Minibinder variants against a bacterial anti-sigma factor antagonist

The binder covers a mostly helical surface of a bacterial anti-sigma factor antagonist, where leucine, isoleucine, valine and phenylalanine side chains lie beside a serine-rich helix, with a few charged residues nearby. The binder has 74 residues and meets this surface with its third and fourth helices and the loop between them.

Target sequence: MEITRRESGNIVILDINGEIDLYNAPEIKDVIAKLIEEQKYYTIINLEKVSYIDSSGIGALISSLSNLKKYQGGLKIINVSGSARKVFELTKLTSFFEIFDNESEAVSAFK

Starting binder: MTIQEALEKLQALVKERGDYYLVDMIEELMAAGGNYDYDKISEAQILVFKRHDDDPEIMKTLNELIAARFKAAQ

Backbone model:
């Protein structure tokens, strides 16, 4: 799993590439914790290139959202598709997370 | 593994961690006798994610429950 950081104003976009599972899910939490140390509280998670996500990955996203909310920030998700989309729909995570079809919509929604 | 078996395993695990709220919640879900309220299962799953995301055994079992739900939806 690779995480690439991009910025749009005060918003950080994390492009995740690969599979998210028990062994690498902590990396997501670590990146978010580092962003909080840098006082960056508005995050977009791009799942476009995520082929698989399990319960550990979902847990990491939920935990990261909770941590960002402590600083009046937030976490939005873009480009969830394929099997990951079906998992989100089955578990009602499409109602739990703010999910957008593209980066532009997610950036606009932070205002 | 069936939805019932995954729920039983999940309940046992949260009981070991002292989460009696989730124990009771899961007990109610299992009482449906195969006629599950899937919205309530999803609510329980989200609560497990919130409370136990750092527990590898619970997360693995939660993944088994999700897989069982997919199989049942076929």
């Amino acid at each position: 799993m690779e995480i690439t950081r991009r910025e749009s104003g005060n918003i950080v976009i994390l492009d995740i590439n690969g599979e998210i599972d028990l062994y690498n899910a902590p990396e997501i939490k670590d990146v978010i914790a580092k962003l909080i140390e840098e006082q960056k509280y508005y995050t977009i998670i791009n799942l476009e290139k995520v082929s698989y996500i399990d319960s550990s990955g979902i847990g990491a996203l939920i935990s990261s959202l909770s941590n960002l909310k402590k600083y009046q920030g937030g976490l939005k998700i873009i480009n969830v598709s394929g099997s990951a989309r079906k998992v989100f729909e089955l578990t009602k995570l499409t109602s739990f997370f703010e999910i957008f079809d593209n980066e532009s919509e997610a950036v606009s929604a932070f205002k | 593994m069936t939805i019932q078996e995954a729920l039983e395993k999940l309940q046992a695990l949260v009981k070991e961690r002292g989460d009696y709220y989730l124990v009771d919640m899961i007990e109610e879900l299992m009482a449906a006798g195969g006629n599950y309220d899937y919205d309530k299962i999803s609510e329980a799953q989200i609560l497990v994610f919130k409370r136990h995301d750092d527990d590898p055994e619970i997360m693995k079992t939660l993944n088994e429950l999700i897989a069982a739900r997919f199989k049942a939806a076929q």

All structures and binding changes described here are computed, and none is measured in the lab. Each mutant is made from the running best and compared with it, beginning with the starting binder.

1. N63D replaces the binder's Asn63, in helix 4, which hydrogen-bonds with target Ser55. Following N63D, predicted binding is greatly enhanced, and the mutant becomes the running best. Asp63 keeps those bonds and adds one to the Ser55 side chain, while binder Ile66 gains contact with target Val87. A carboxylate probably suits this spot at the start of a target helix, enough to outweigh the like charge of nearby target Asp54.

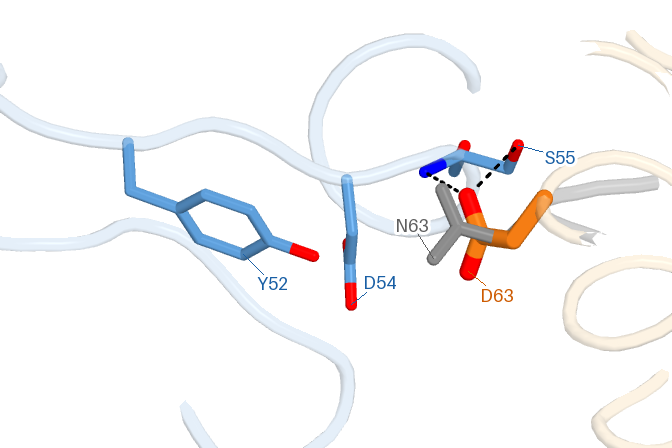
N63D near target Tyr52, Asp54 and Ser55, with the old side chain in gray, the new one in orange and target residues in blue. Throughout, dashed lines are the polar contacts of just the one model drawn; the discussion ignores those that don't recur across predictions.

2. I66S changes Ile66 of binder helix 4, which rests against target Val87 and Thr91. With this replacement, the binder ends up binding far worse in the prediction. The mutant cannot be placed reliably on the target, so its contacts are unknown. Serine is small and polar, and presumably cannot supply the nonpolar packing of isoleucine.

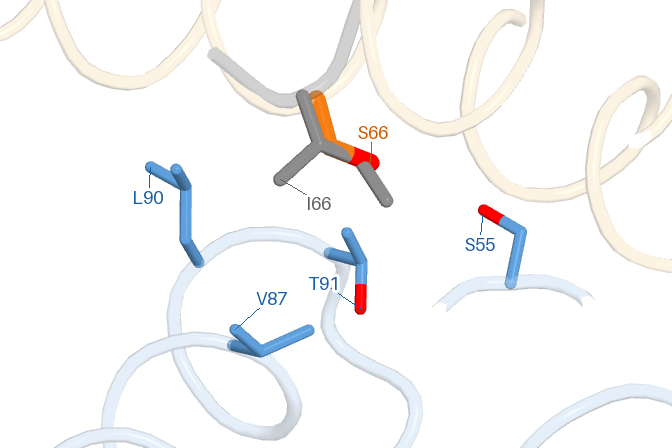
I66S with target Ser55, Val87, Leu90 and Thr91.

3. P56I replaces Pro56, which lies against target Leu22 at the start of binder helix 4. Predicted binding after P56I is essentially unchanged, and the replacement is not kept. Ile56 makes no lasting contact with the target, suggesting that the contact with Leu22 contributes little.

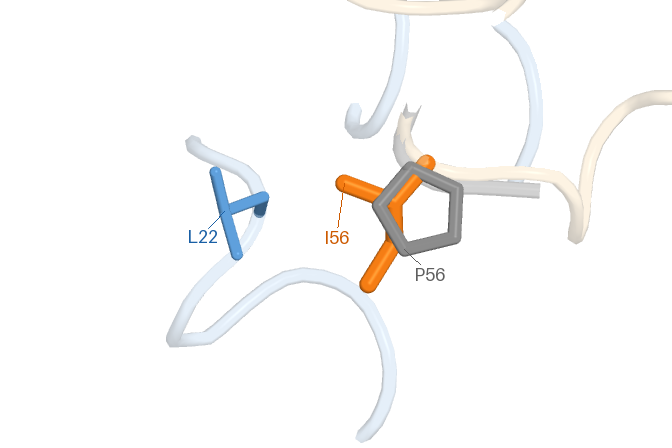
P56I beside target Leu22.

4. I66T puts threonine in place of binder Ile66, the partner of target Val87 and Thr91. According to the prediction, the I66T mutant binds far worse than the running best. Thr66 only grazes target Leu90 and Thr91 and no longer reaches Val87. Threonine is branched like isoleucine but shorter and polar, so this site seems to need hydrophobic bulk that neither threonine nor serine offers.

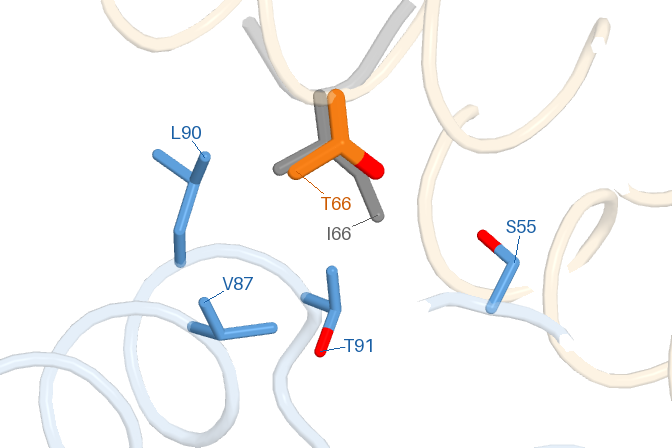
I66T with target Ser55, Val87, Leu90 and Thr91.

5. R69M replaces Arg69 of binder helix 4, which leans on target Leu90 and hydrogen-bonds to its backbone. R69M is expected to lower affinity for the target sharply. No dependable bound arrangement emerges. Methionine is long enough to pack but cannot donate a side-chain hydrogen bond, which points to that bond as a likely loss, although the positive charge goes too.

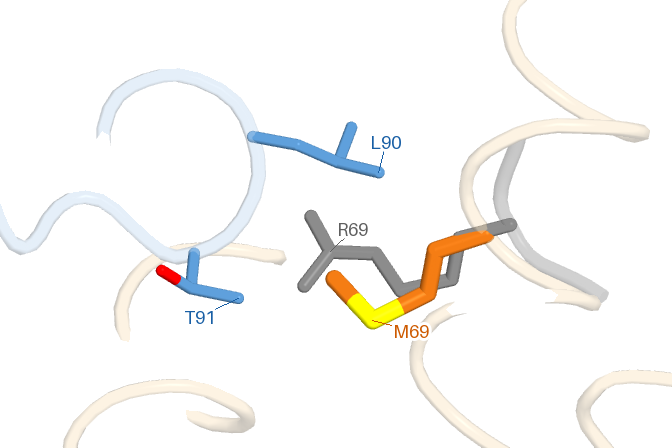
R69M near target Leu90 and Thr91.

6. F70V changes Phe70, late in binder helix 4, whose ring covers target Lys86, Val87 and Leu90. Following F70V, computed binding is reduced. Val70 retains only the contact with Leu90. Its short reach may be responsible, as may its branching next to the backbone, which is unfavorable in a helix.

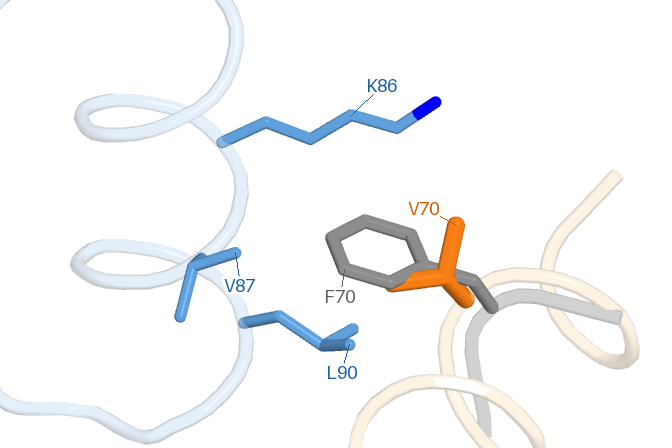
F70V with target Lys86, Val87 and Leu90.

7. L62Y replaces Leu62 of binder helix 4, which just brushes target Ser55. As for this mutant, the binder ends up with far weaker predicted binding. Its position on the target is too uncertain for contacts to be assigned. One possibility is that the large, rigid ring crowds the approach to the helix carrying Ser55.

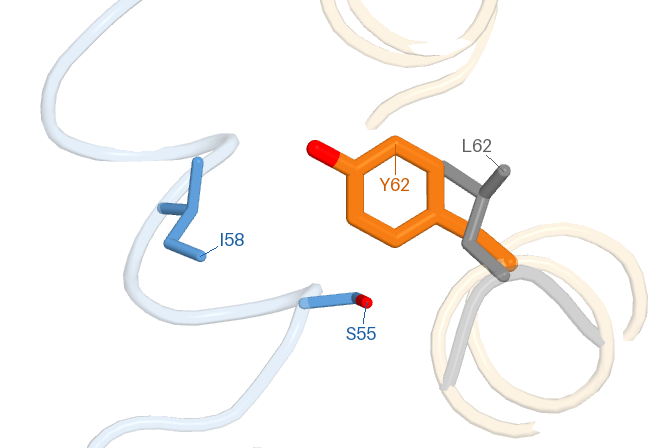
L62Y laid onto the earlier design's pose, with target Ser55 and Ile58.

8. L62Q puts glutamine in place of the same binder leucine, with its slight contact to target Ser55. Predicted binding after L62Q is improved, and the running best now carries N63D and L62Q. Gln62 touches Ser55 just as lightly, so the contacts do not explain the gain. A flexible polar side chain may suit this polar margin better than leucine or tyrosine.

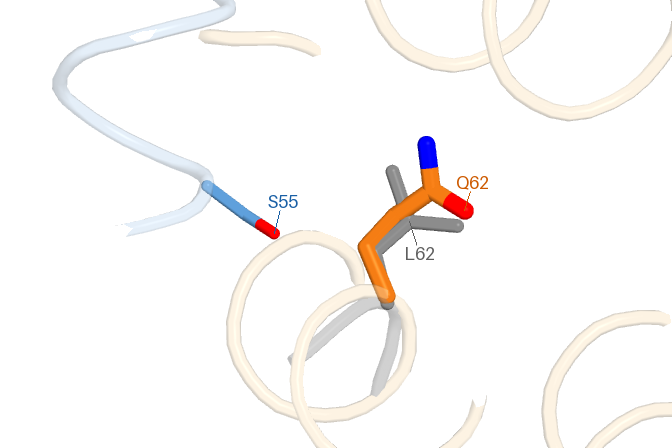
L62Q beside target Ser55.

9. I46L changes Ile46 of binder helix 3, which sits against target Leu93 and Phe96. According to the prediction, the I46L mutant binds worse than the running best. Leu46 keeps Phe96 but loses Leu93, and binder Phe49 loses contact with target Gly59. Since the two side chains match in size and are both hydrophobic, shape is the likely cause.

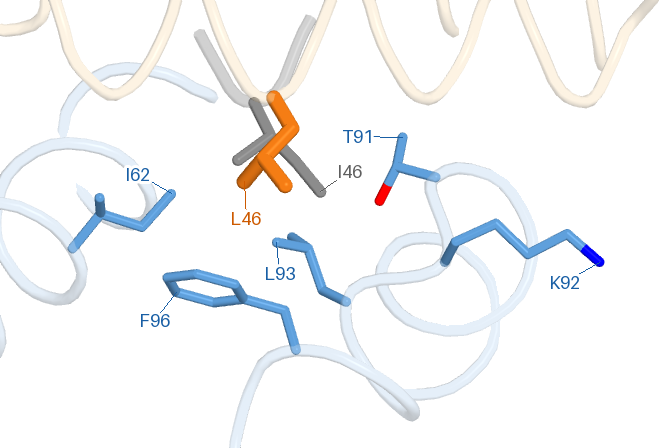
I46L among target Ile62, Thr91, Lys92, Leu93 and Phe96.

10. F70M exchanges the binder's Phe70, in contact with target Lys86, Val87 and Leu90, for methionine. F70M is expected to leave affinity about intact, and it is not carried forward. Met70 reaches the same target residues, suggesting that a long, flexible side chain can stand in for the aromatic ring.

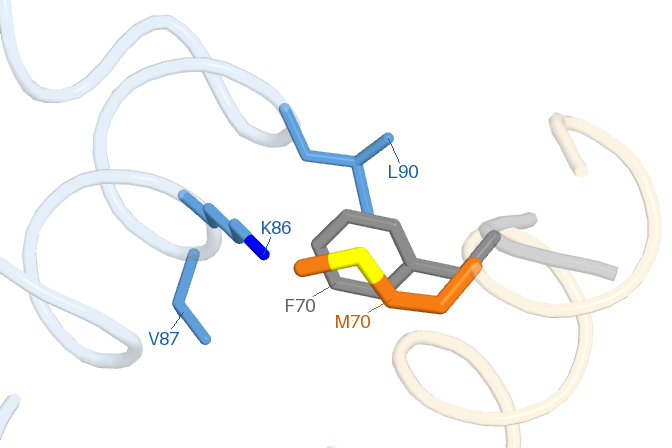
F70M with target Lys86, Val87 and Leu90.

11. F49L replaces Phe49 of binder helix 3, which lies along target Ser55, Ile58, Gly59 and Ile62. Following F49L, modelled binding is greatly reduced. Leu49 meets only target Ile62 and Ser66. Binder Pro56 also leaves target Leu22, and the backbone of binder Asp63 loses its hydrogen bond to Ser55. The smaller side chain probably underfills the space beside the target's glycine and lets the binder shift.

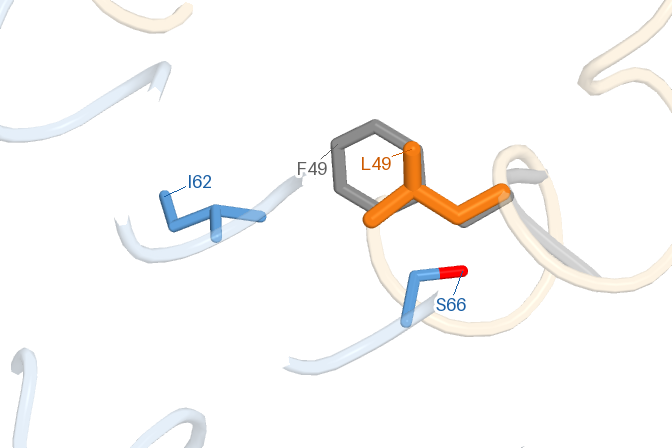
F49L with the old binder laid onto the new pose, showing target Ile62 and Ser66.

12. E16Q changes Glu16 of binder helix 1, which has no persistent contact with the target. As for E16Q, the binder is predicted to bind about as well as before, and Glu16 stays. Gln16 is likewise out of contact, so this charge away from the interface appears to matter little.

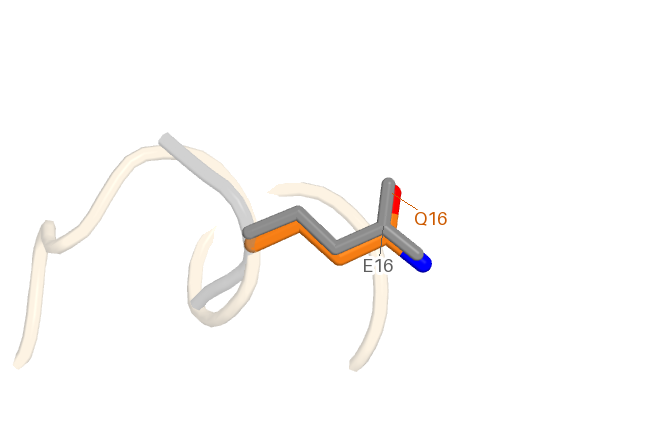
E16Q, with no target residue close enough to be drawn.

13. S42N replaces Ser42 of binder helix 3, which hydrogen-bonds to the backbone of target Leu90 and nestles against Thr91 and Lys92. Predicted binding after S42N is much reduced. The mutant has no trustworthy placement on the target. Asparagine can donate hydrogen bonds, but its longer side chain probably cannot reproduce the close geometry of the serine hydroxyl.

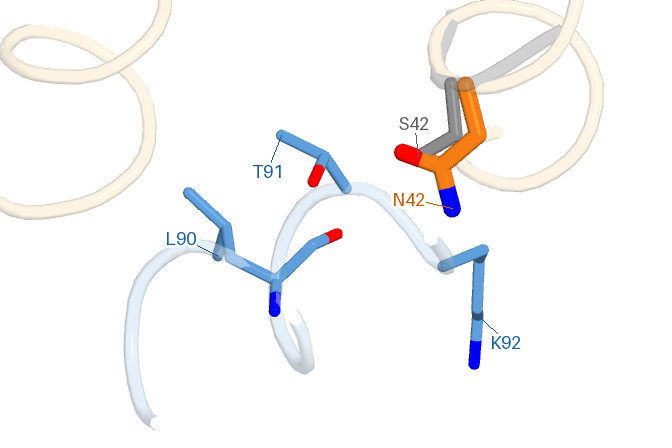
S42N laid onto the earlier design's pose, with target Leu90, Thr91 and Lys92.

14. M59S changes Met59 of binder helix 4, which stretches over target Ser55 and Ser56. According to the prediction, the M59S mutant binds far worse than the running best. How it would sit on the target is unresolved. Serine is presumably too short to cover these residues, which offer a surface for packing despite being polar.

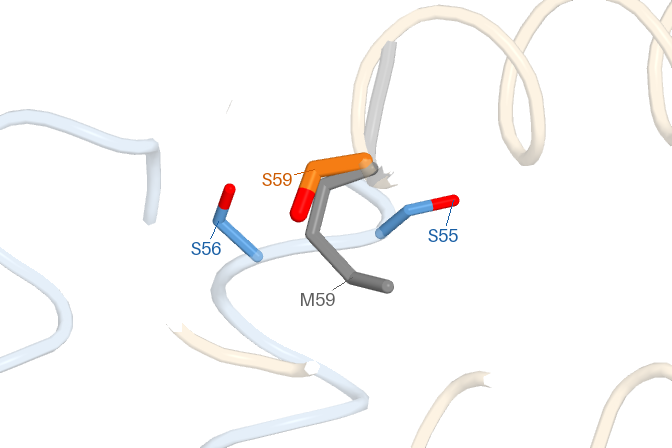
M59S laid onto the earlier design's pose, with target Ser55 and Ser56.

15. F49W puts tryptophan in place of binder Phe49, which contacts target Ser55, Ile58, Gly59 and Ile62. F49W is expected to raise affinity, and it joins N63D and L62Q in the running best. Trp49 keeps those contacts, extends to target Thr91 and Leu93, and hydrogen-bonds to the Ser55 backbone, although the backbone of binder Asp63 gives up its bond to Ser55. The trend from leucine through phenylalanine to tryptophan suggests that this site rewards a broad ring, with the indole NH as an added anchor.

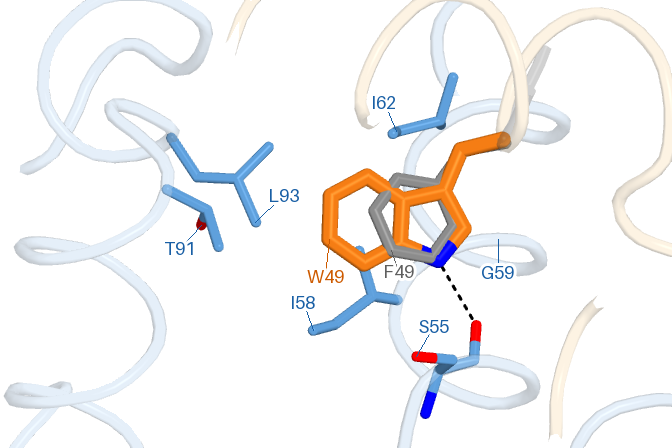
F49W among target Ser55, Ile58, Gly59, Ile62, Thr91 and Leu93.

16. K50R replaces Lys50 of binder helix 3, which rests on target Phe96. Following K50R, predicted binding is practically unaltered, and Lys50 is retained. Arg50 makes only glancing contact with target Ile62 and Phe96. Neither residue forms a salt bridge to the target, and either long, positive side chain seems acceptable.

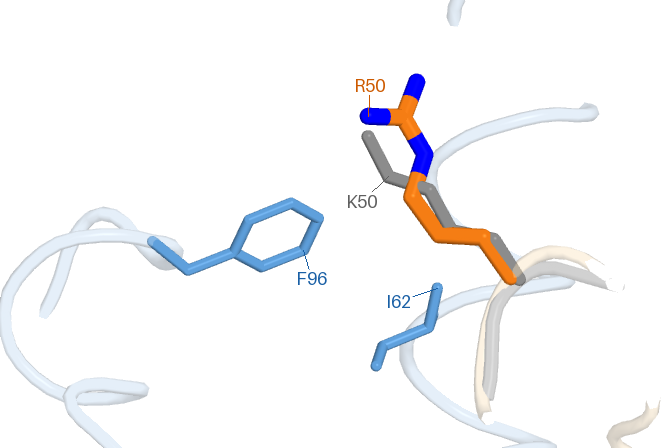
K50R near target Ile62 and Phe96.

17. F70E places glutamate at binder position 70, where phenylalanine meets target Lys86, Val87 and Leu90. With F70E, the modelled binder ends up binding about as well as before, and Phe70 stays. Glu70 merely skims Val87 and Leu90, while binder Ser42 gains a hydrogen bond to the backbone of target Thr91. Close packing here thus seems dispensable, at least with Trp49 present. Glutamate and methionine both suit a helix better than valine does, which may account for the pattern at this position.

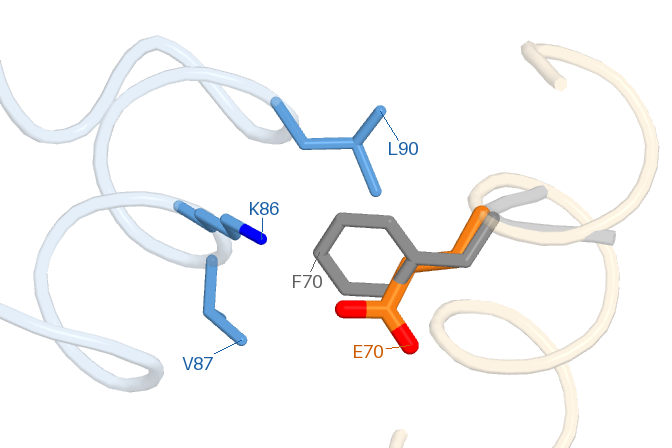
F70E with target Lys86, Val87 and Leu90.

18. D63N restores asparagine at binder position 63, where aspartate lies against target Asp54 and hydrogen-bonds to both the backbone and the side chain of target Ser55. Computed binding after D63N is reduced, so Asp63 is kept. Asn63 holds the bond to the Ser55 backbone but loses the one to its hydroxyl. That bond appears to be worth more than relief from the neighboring negative charge.

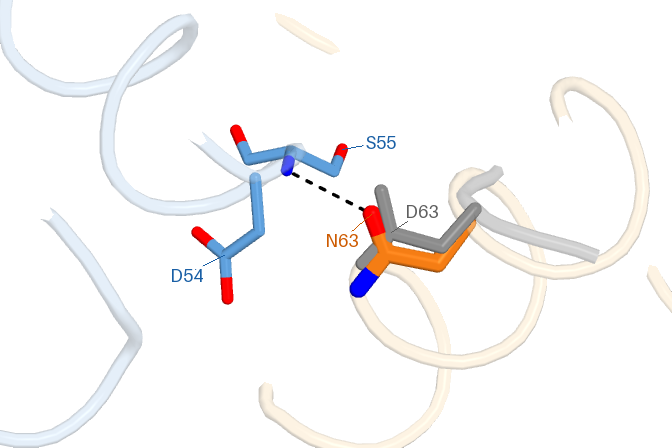
D63N beside target Asp54 and Ser55.

19. S42Y changes binder Ser42, which bonds to the backbone of target Leu90 and touches Thr91 and Lys92. According to the prediction, the S42Y mutant binds worse than the running best. Tyr42 still meets Thr91 and Lys92 but lacks the hydrogen bond, and binder Ile46 loses target Leu93. Both replacements here suggest that a short hydroxyl fits best, though the contacts do not explain why the larger tyrosine costs less than asparagine does in an earlier background.

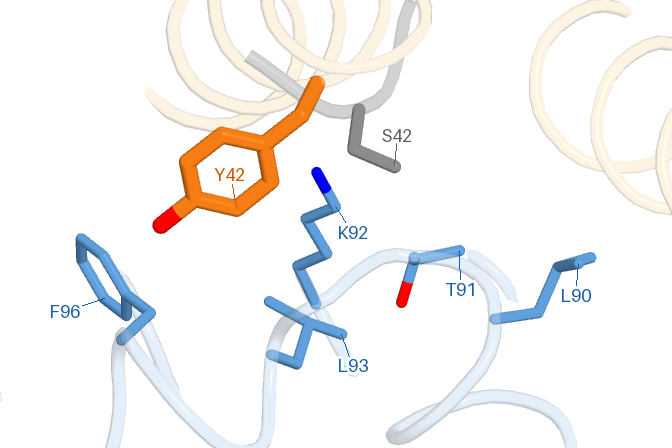
S42Y among target Leu90, Thr91, Lys92, Leu93 and Phe96.

The best design overall carries F49W, L62Q and N63D. It is predicted to bind far better than the starting binder, and its interface is modelled with confidence.

Final binder: MTIQEALEKLQALVKERGDYYLVDMIEELMAAGGNYDYDKISEAQILVWKRHDDDPEIMKTQDELIAARFKAAQ

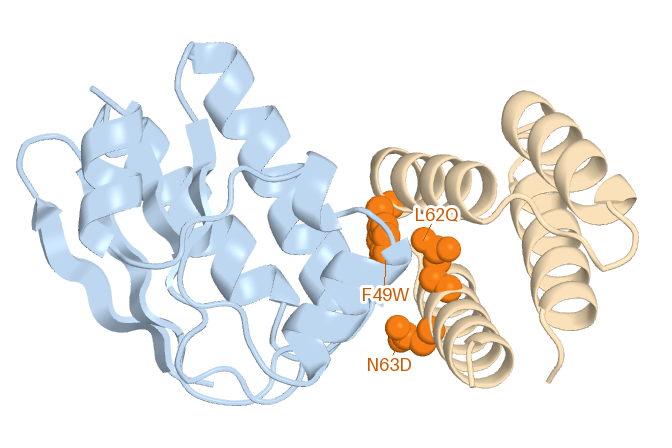
The whole final complex, with the target in pale blue, the binder in pale orange and the side chains that differ from the start as orange spheres.

The predictions favor a binder that holds both the target helix beginning at Ser55 and the target stretch from Val87 to Phe96. A large aromatic at binder position 49, preferably tryptophan, spans the two. Around target Ser55, they favor aspartate at binder position 63 for hydrogen bonding, a long side chain such as methionine at 59, and flexible, polar glutamine at 62. Along the other stretch, they favor isoleucine at binder positions 46 and 66, with binder Ser42 and Arg69 donating hydrogen bonds to the backbone of target Leu90. Salt bridges from binder Asp39 and Asp53 to target Lys92 and Lys29, respectively, are present but untested.

Binder positions 16, 50 and 56 tolerate the replacements tried, and 70 accepts methionine or glutamate but fares worse with valine. The predictions argue against shrinking the side chains at 49, 59 or 66, changing the branching at 46, placing tyrosine at 62, enlarging Ser42, or removing the hydrogen-bond donor at 69.